# Editing a minibinder against a Paenibacillus lipoprotein

Our target was the small peptidoglycan-associated lipoprotein from Paenibacillus.

Target sequence: MRKLLLLALLVTLITGCSSNDREKAIDYLVKNQTNDVTVIVFGDKPSERSYIIDLQKNLQYINENLRTDNPIANVSYIDVSEKQQYNLEEIFKIQTYPHIIVFEKNQIVLEAQTPDEIVRFYEKEK

Starting binder: SKEERERLQEIALERAMKRKPKNVDEFFEAWYDELVEVLAEAGKPHEFWFNWPILKRYLKKFQ

Predicted complex (target, then binder):
Amino acid sequence: MRKLLLLALLVTLITGCSSNDREKAIDYLVKNQTNDVTVIVFGDKPSERSYIIDLQKNLQYINENLRTDNPIANVSYIDVSEKQQYNLEEIFKIQTYPHIIVFEKNQIVLEAQTPDEIVRFYEKEK
Amino acid sequence: SKEERERLQEIALERAMKRKPKNVDEFFEAWYDELVEVLAEAGKPHEFWFNWPILKRYLKKFQ
């Protein structure tokens, strides 16, 4: 009886800690960027120079060739090892870094690891 | 805030242009380096962001 009650309490505490945080985190990440595409890159350390330059080149290519009328307007790199308002690693179930999430408004449309995956995604878009 | 992010981005972009990059590749390298410096000077975490309408104005200078 007592051990079962303690187990039930532990489960409740774990689940209670992660209630609507995902919706709040998404709103935080895409805030003031309505009607735009947002690309968030998650890292576990300061960004690598060559990775960011590659990202910039791929996004320029997309915006100039694939999404000229509705470009990817907003891009962020977030180091989750720095203090963050949300536990982004837990909320988005990030297992490897770098990790890319592409939002169209508040909807996740792609999760990827490399900038080239974003290019391929938009090359295949209708 | 969005306004602060855009202001810091523009500062970094202007600093990158003062380096006289010769092409887009050199510009992206300069911009990365300057944004890192601008964030450190402002006491902000290491983050990278850009806003395409702002960036596009600077990229036109290489076309």

Every structure and change in binding you will meet here was computed, not measured.

## 1. F28I/F50Q

We begin with F28, on the binder's second helix, which lay against target Q56, K57 and Q60, and F50, on its strand, which touched target L59 and V75. The model suggested that F28I/F50Q left affinity about where it was. I28 met target I53 and Q56, while Q50 kept the backbone hydrogen bond to V75, perhaps the essential part. The starting binder remained the baseline.

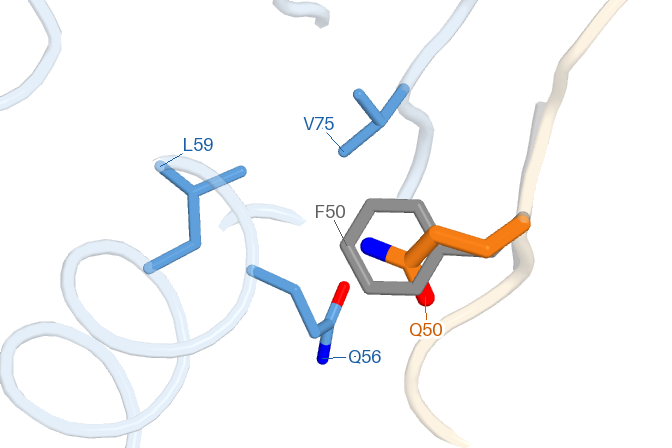
F50Q beside target Q56, L59 and V75, with the old side chain gray, the new one orange and target residues blue. Only one of the repeated predictions is pictured each time, with dashes for its possible hydrogen bonds; some don't hold up in repeat predictions, and the text doesn't count them.

## 2. K56A

K56, on the binder's third helix, had no lasting contact with the target. When we examined K56A, the prediction was a gain over the baseline. Alanine made no lasting contact either, although binder F50 now reached target Q56 and binder W52 reached target L59. Any benefit was presumably indirect. This became the baseline.

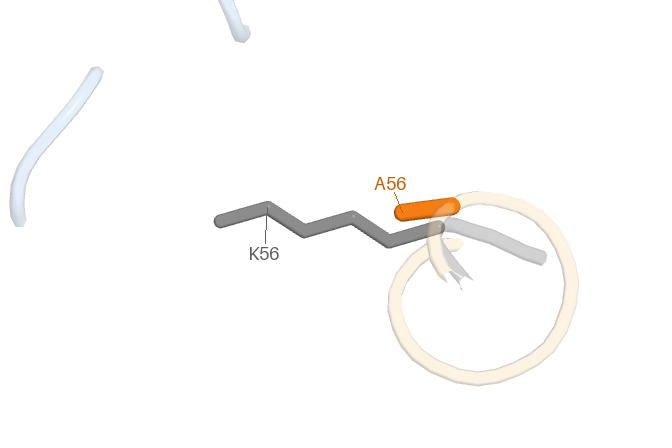
K56A, with no target residue near enough to draw.

## 3. P53Y

On the same helix, P53 rested against target A73. P53Y was expected to leave affinity intact. The tyrosine kept that contact and extended to target P71, so there seemed to be room for a ring but little reward. We kept the proline.

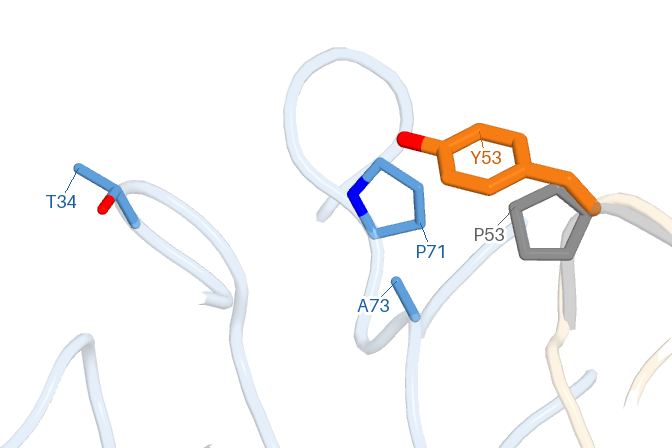
P53Y with target T34, P71 and A73.

## 4. F28M/F48W

Binder F28 now touched target I53, Q56 and K57, while F48, on the strand, sat against target I52 and Y77. The F28M/F48W variant was predicted to bind less tightly than the baseline. M28 gave up I53 and K57, and W48 spread onto target L55, Q56 and V75. Lost helix packing or a crowded strand could have been responsible, and we kept neither edit.

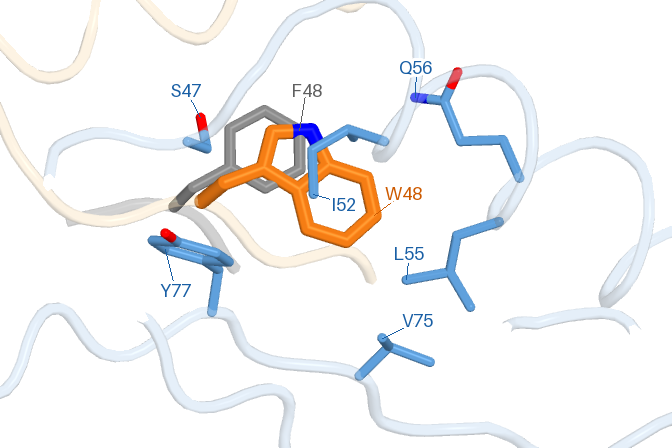
F48W with target I52, L55, Q56, V75 and Y77.

## 5. Y32E/N51E

Y32, on the binder's second helix, hydrogen-bonded to target S47, including its backbone, and leaned on R49 and I52. N51, on the strand, hydrogen-bonded to target T34 and N74. In the model, Y32E/N51E appeared to impair binding severely. The binder could no longer be placed reliably, so there were no new contacts to read. Putting charges at such closely engaged sites may have been too costly.

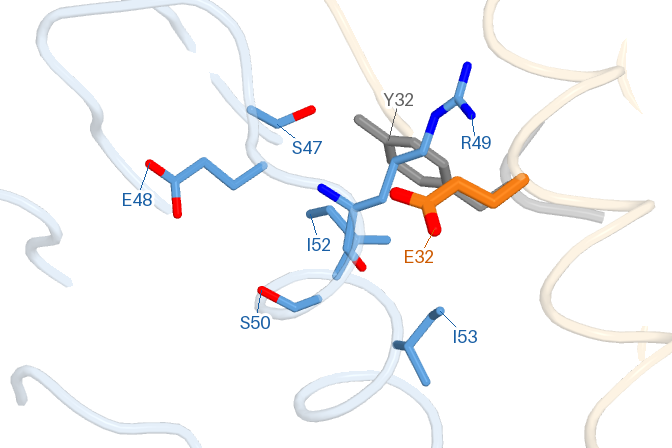
Y32E with target S47, R49 and I52.

## 6. W49V/Q63N

The strand's W49 lay against target S76, and the binder's last residue, Q63, hydrogen-bonded to target E64. With W49V/Q63N, the predicted interaction was undermined. V49 only grazed target V75, and N63 found no stable partner. The small valine may have covered too little of the target's strand, though the pair did not isolate that effect.

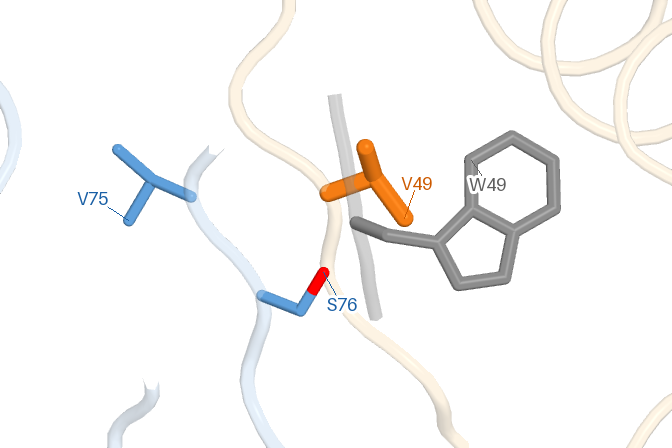
W49V with target V75 and S76.

## 7. F48T/W52E

Binder F48 touched target I52 and Y77, with a backbone bond to the latter. W52, on the third helix, covered target L59, Q60, N63 and A73, with a backbone bond to A73. The model suggested that F48T/W52E left affinity far lower. E52 hydrogen-bonded to target Q56, but both backbone bonds vanished, as did binder Y32's bonds to target S47. Small polar groups probably could not replace the buried aromatic surface.

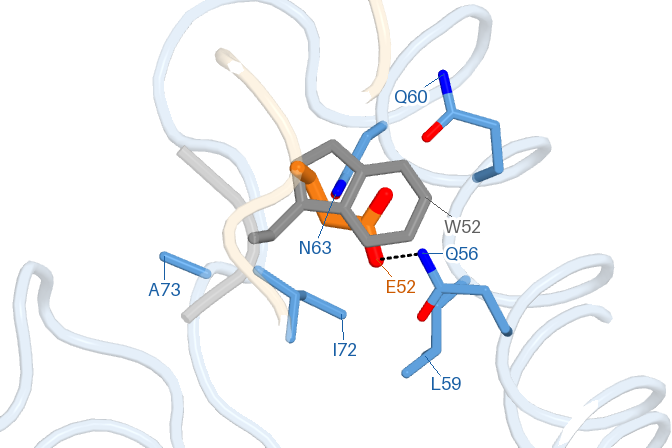
W52E with target Q56, L59, Q60, N63 and A73.

## 8. N51S/Q63A

Next came two binder amides: N51, bonded to target T34 and N74, and Q63, bonded to target E64. For N51S/Q63A, the computed result was a loss relative to the baseline. All those hydrogen bonds went, and S51 merely brushed target A73 and N74. Serine may have been too short to reach asparagine's partners, although either edit could have contributed.

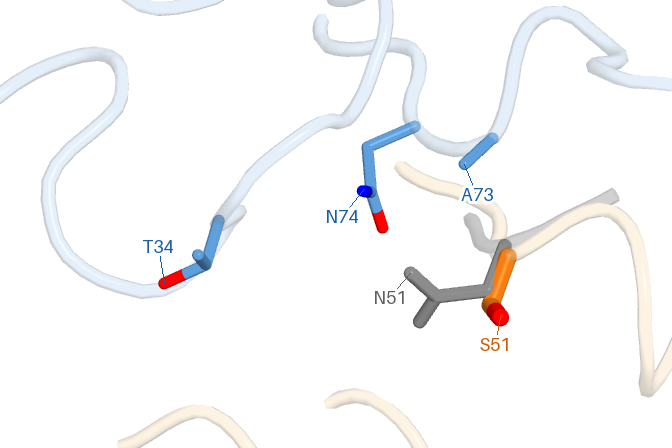
N51S with target T34, A73 and N74.

## 9. D33Q

D33, on the binder's second helix, formed a salt bridge with target R49. D33Q was expected to preserve affinity. The neutral glutamine made no persistent contact, suggesting the bridge was worth little, as is common where water competes for charges. The baseline stood.

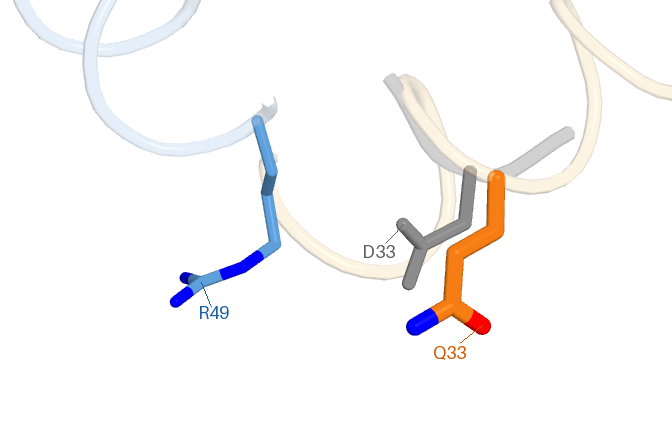
D33Q with target R49.

## 10. F50P

Back on the strand, F50 touched target Q56 and V75 and shared a backbone hydrogen bond with V75. The F50P variant was predicted to bind far less tightly. That bond disappeared, and P50 scarcely reached Q56. Proline lacks a backbone NH and distorts strands, which likely explained why it failed where glutamine had been tolerated.

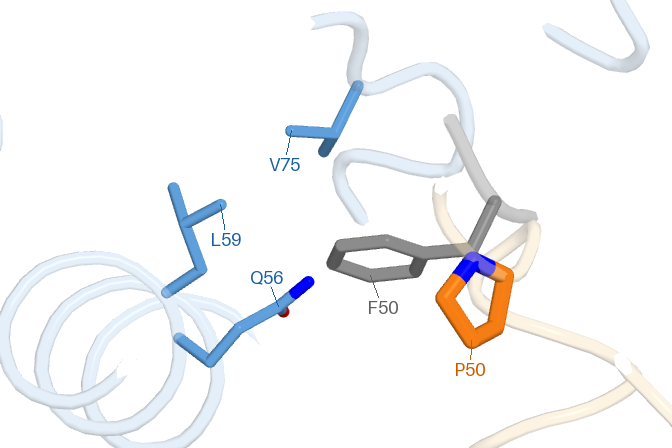
F50P with target Q56, L59 and V75.

## 11. Y32W

Recall that binder Y32 combined hydrogen bonds to target S47 with packing against R49 and I52. Y32W appeared to weaken modelled binding sharply. Tryptophan retained the packing but lost the hydrogen bonds. An aromatic ring was apparently not enough, and the site seemed to need tyrosine's precisely placed hydroxyl.

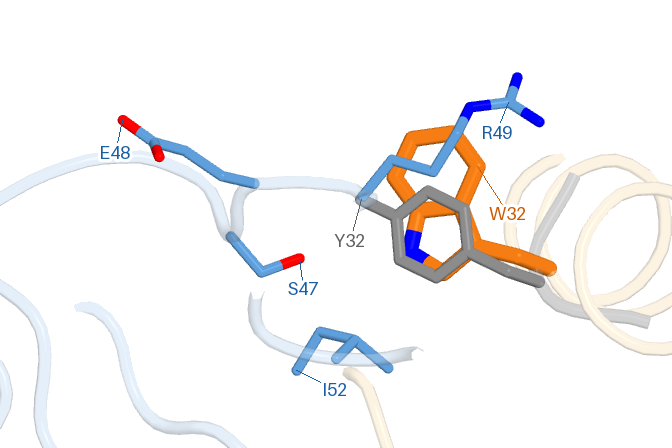
Y32W with target S47, E48, R49 and I52.

## 12. Q63R

At the binder's tail, Q63 hydrogen-bonded to target E64. Under Q63R, the predicted interaction was undisturbed. You might have expected a salt bridge, but arginine settled on no partner, perhaps because chain ends are mobile. We stayed with glutamine.

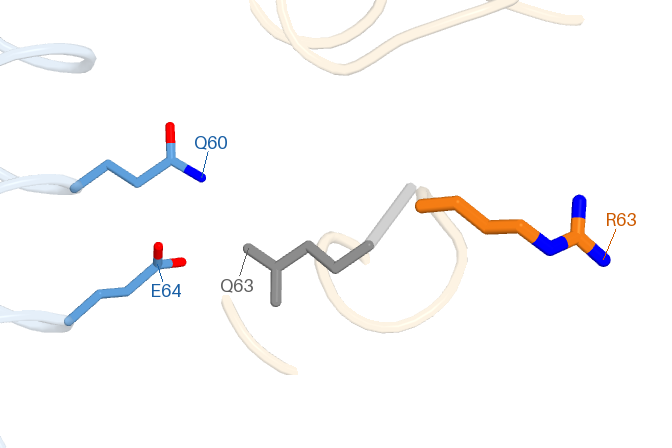
Q63R with target Q60 and E64.

## 13. Y32W/F50M

Here the edits fell on binder Y32, bonded to target S47, and F50, lying against target Q56 and V75. The model put affinity for Y32W/F50M far below the baseline. M50 kept the backbone bond to V75, while W32 again missed S47. Since Y32W alone had fared similarly, it could account for the loss.

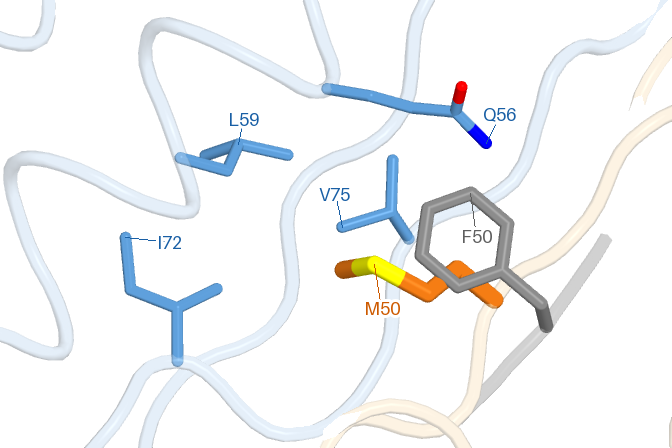
F50M with target Q56, L59, I72 and V75.

## 14. D25Y/F48L

D25, on the binder's second helix, formed a salt bridge with target K57, and F48 contacted target I52 and Y77. For D25Y/F48L, the calculation gave a large loss in binding. Y25 rested on target I53 and K57 without the bridge. L48 held Y77 but left I52, and binder Y32 lost its bonds to target S47. The helix may have shifted, but this design could not tell us which edit mattered.

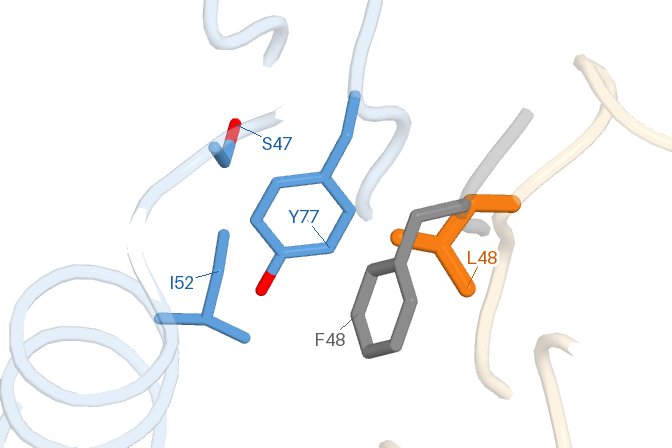
F48L with target S47, I52 and Y77.

## 15. Q63V

We returned to binder Q63 and its hydrogen bond with target E64. Q63V was expected to leave affinity essentially unchanged, so the baseline stayed. Like arginine, valine made no lasting contact. That bond therefore looked dispensable, pointing toward W49V and N51S as the likelier causes of those earlier paired losses.

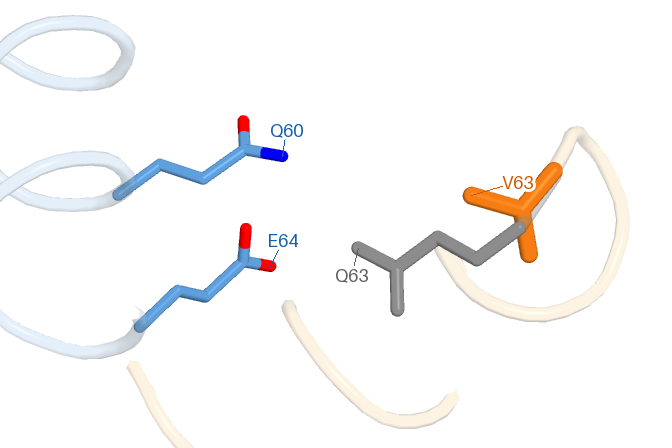
Q63V with target Q60 and E64.

## 16. P45G/W49Y

P45, in the loop before the binder's strand, had no regular target contact, and W49 lay against target S76. The P45G/W49Y variant was predicted to bind more tightly. Y49 touched and hydrogen-bonded to target N74. G45 stayed clear of the target, but neighbouring H46 gained contacts with target P46 and D79, including a hydrogen bond to D79. A freer loop, the new hydroxyl or both may have helped. We carried both edits forward.

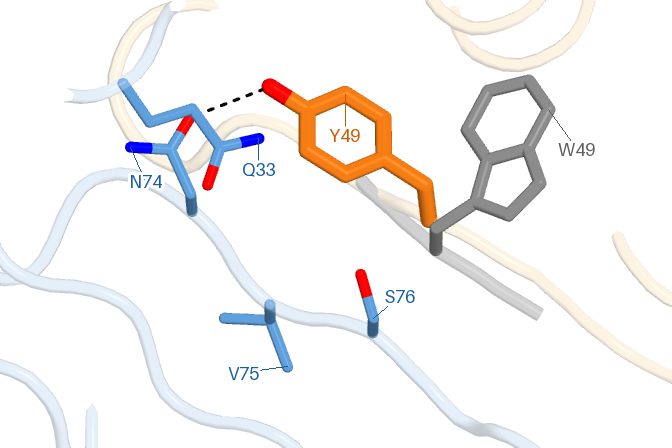
W49Y with target Q33, N74, V75 and S76.

## 17. D33S

In this new baseline, binder D33 still formed its salt bridge with target R49. D33S appeared to have no real effect on computed binding. Serine hydrogen-bonded to R49, and binder E29 took up a salt bridge with it. As with glutamine, a charge at position 33 seemed optional. We did not adopt the edit.

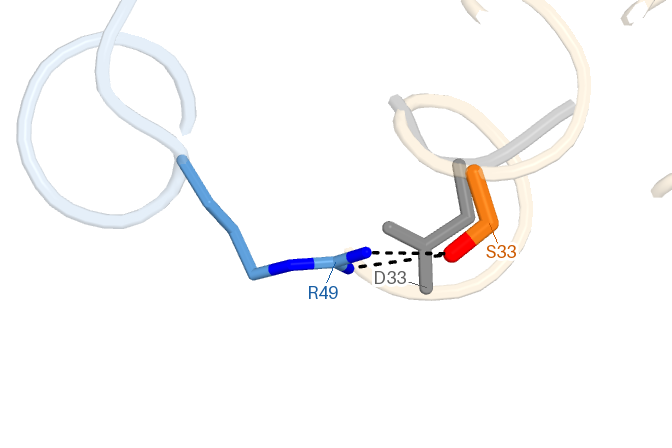
D33S with target R49.

## 18. R5E/F48L

R5, on the binder's first helix, had no sustained target contact by now, while F48 still met target I52 and Y77. With R5E/F48L, the predicted interaction was reinforced, giving us a new baseline. E5 only skimmed target N32. This time L48 kept I52 as well as Y77, and binder F28 and Y32 both gained target I53. Those contacts did not establish which edit helped. Still, leucine was evidently acceptable here, so the earlier D25Y/F48L loss may have come from D25Y or from the different background.

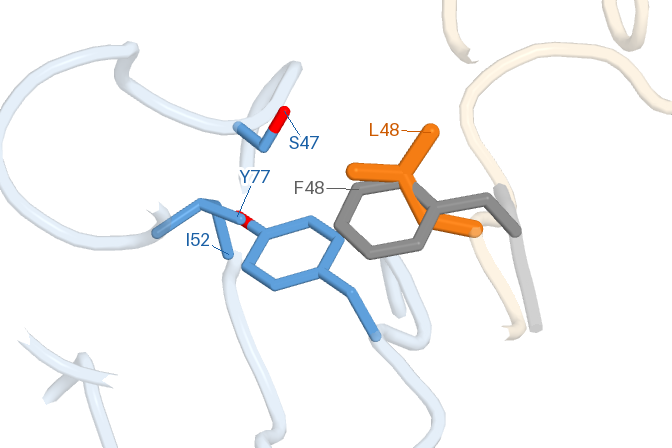
F48L with target S47, I52 and Y77.

## 19. E29Q/Y49D

E29, on the binder's second helix, lay against target R49 and I53. Y49 by now only grazed target V75 and S76. The model suggested that E29Q/Y49D left affinity much lower. Q29 kept the same neighbours and D49 hydrogen-bonded to S76, but binder Y32 lost its bonds to target S47. Removing a charge near R49, or placing aspartate in a strand, where it is generally unfavorable, may have unsettled the fit. We kept neither edit.

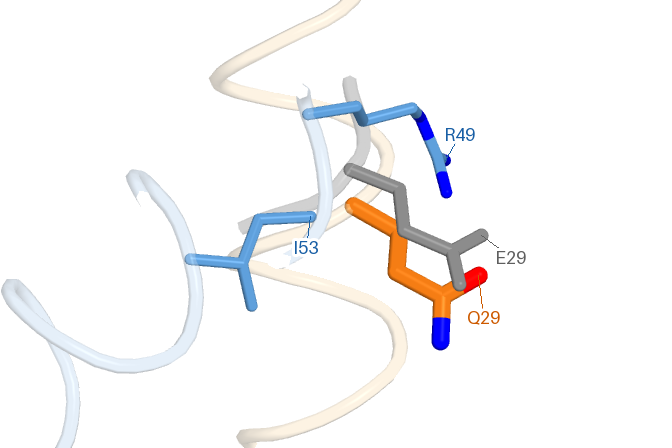
E29Q with target R49 and I53.

## What this target wants

The best design was the eighteenth, carrying R5E/P45G/F48L/W49Y/K56A. It was predicted to bind far better than the starting binder, with a confidently modelled interface.

Final binder: SKEEEERLQEIALERAMKRKPKNVDEFFEAWYDELVEVLAEAGKGHELYFNWPILARYLKKFQ

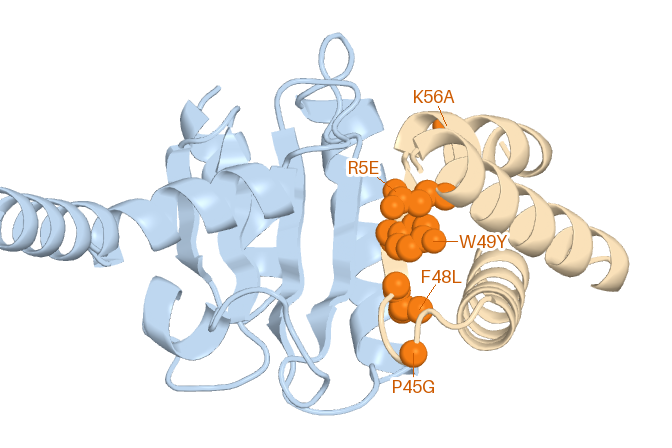
The final complex, with the target pale blue, the binder pale orange and the side chains changed from the start as orange spheres.

So what did the predictions favor? First, tyrosine at binder position 32, hydrogen-bonded to target S47. Losing those bonds accompanied most of the large predicted losses. Second, a regular strand, with binder positions 48 and 50 bonded to the backbone of target Y77 and V75. Leucine or phenylalanine suited 48, while 50 tolerated glutamine but not proline.

With less certainty, because the edits came in pairs, they favored an aromatic at binder 49, asparagine at 51 toward target T34, tryptophan at 52 over target Q60, N63 and A73, and aspartate at 25 facing target K57. Away from direct contact, alanine at 56 helped, and glycine at 45 and glutamate at 5 belonged to improved pairs. Binder positions 33, 53 and 63 were forgiving.

The predictions argued against replacing Y32, interrupting the strand's backbone bonds, or trading the large hydrophobic side chains at 48 and 52 for small polar ones.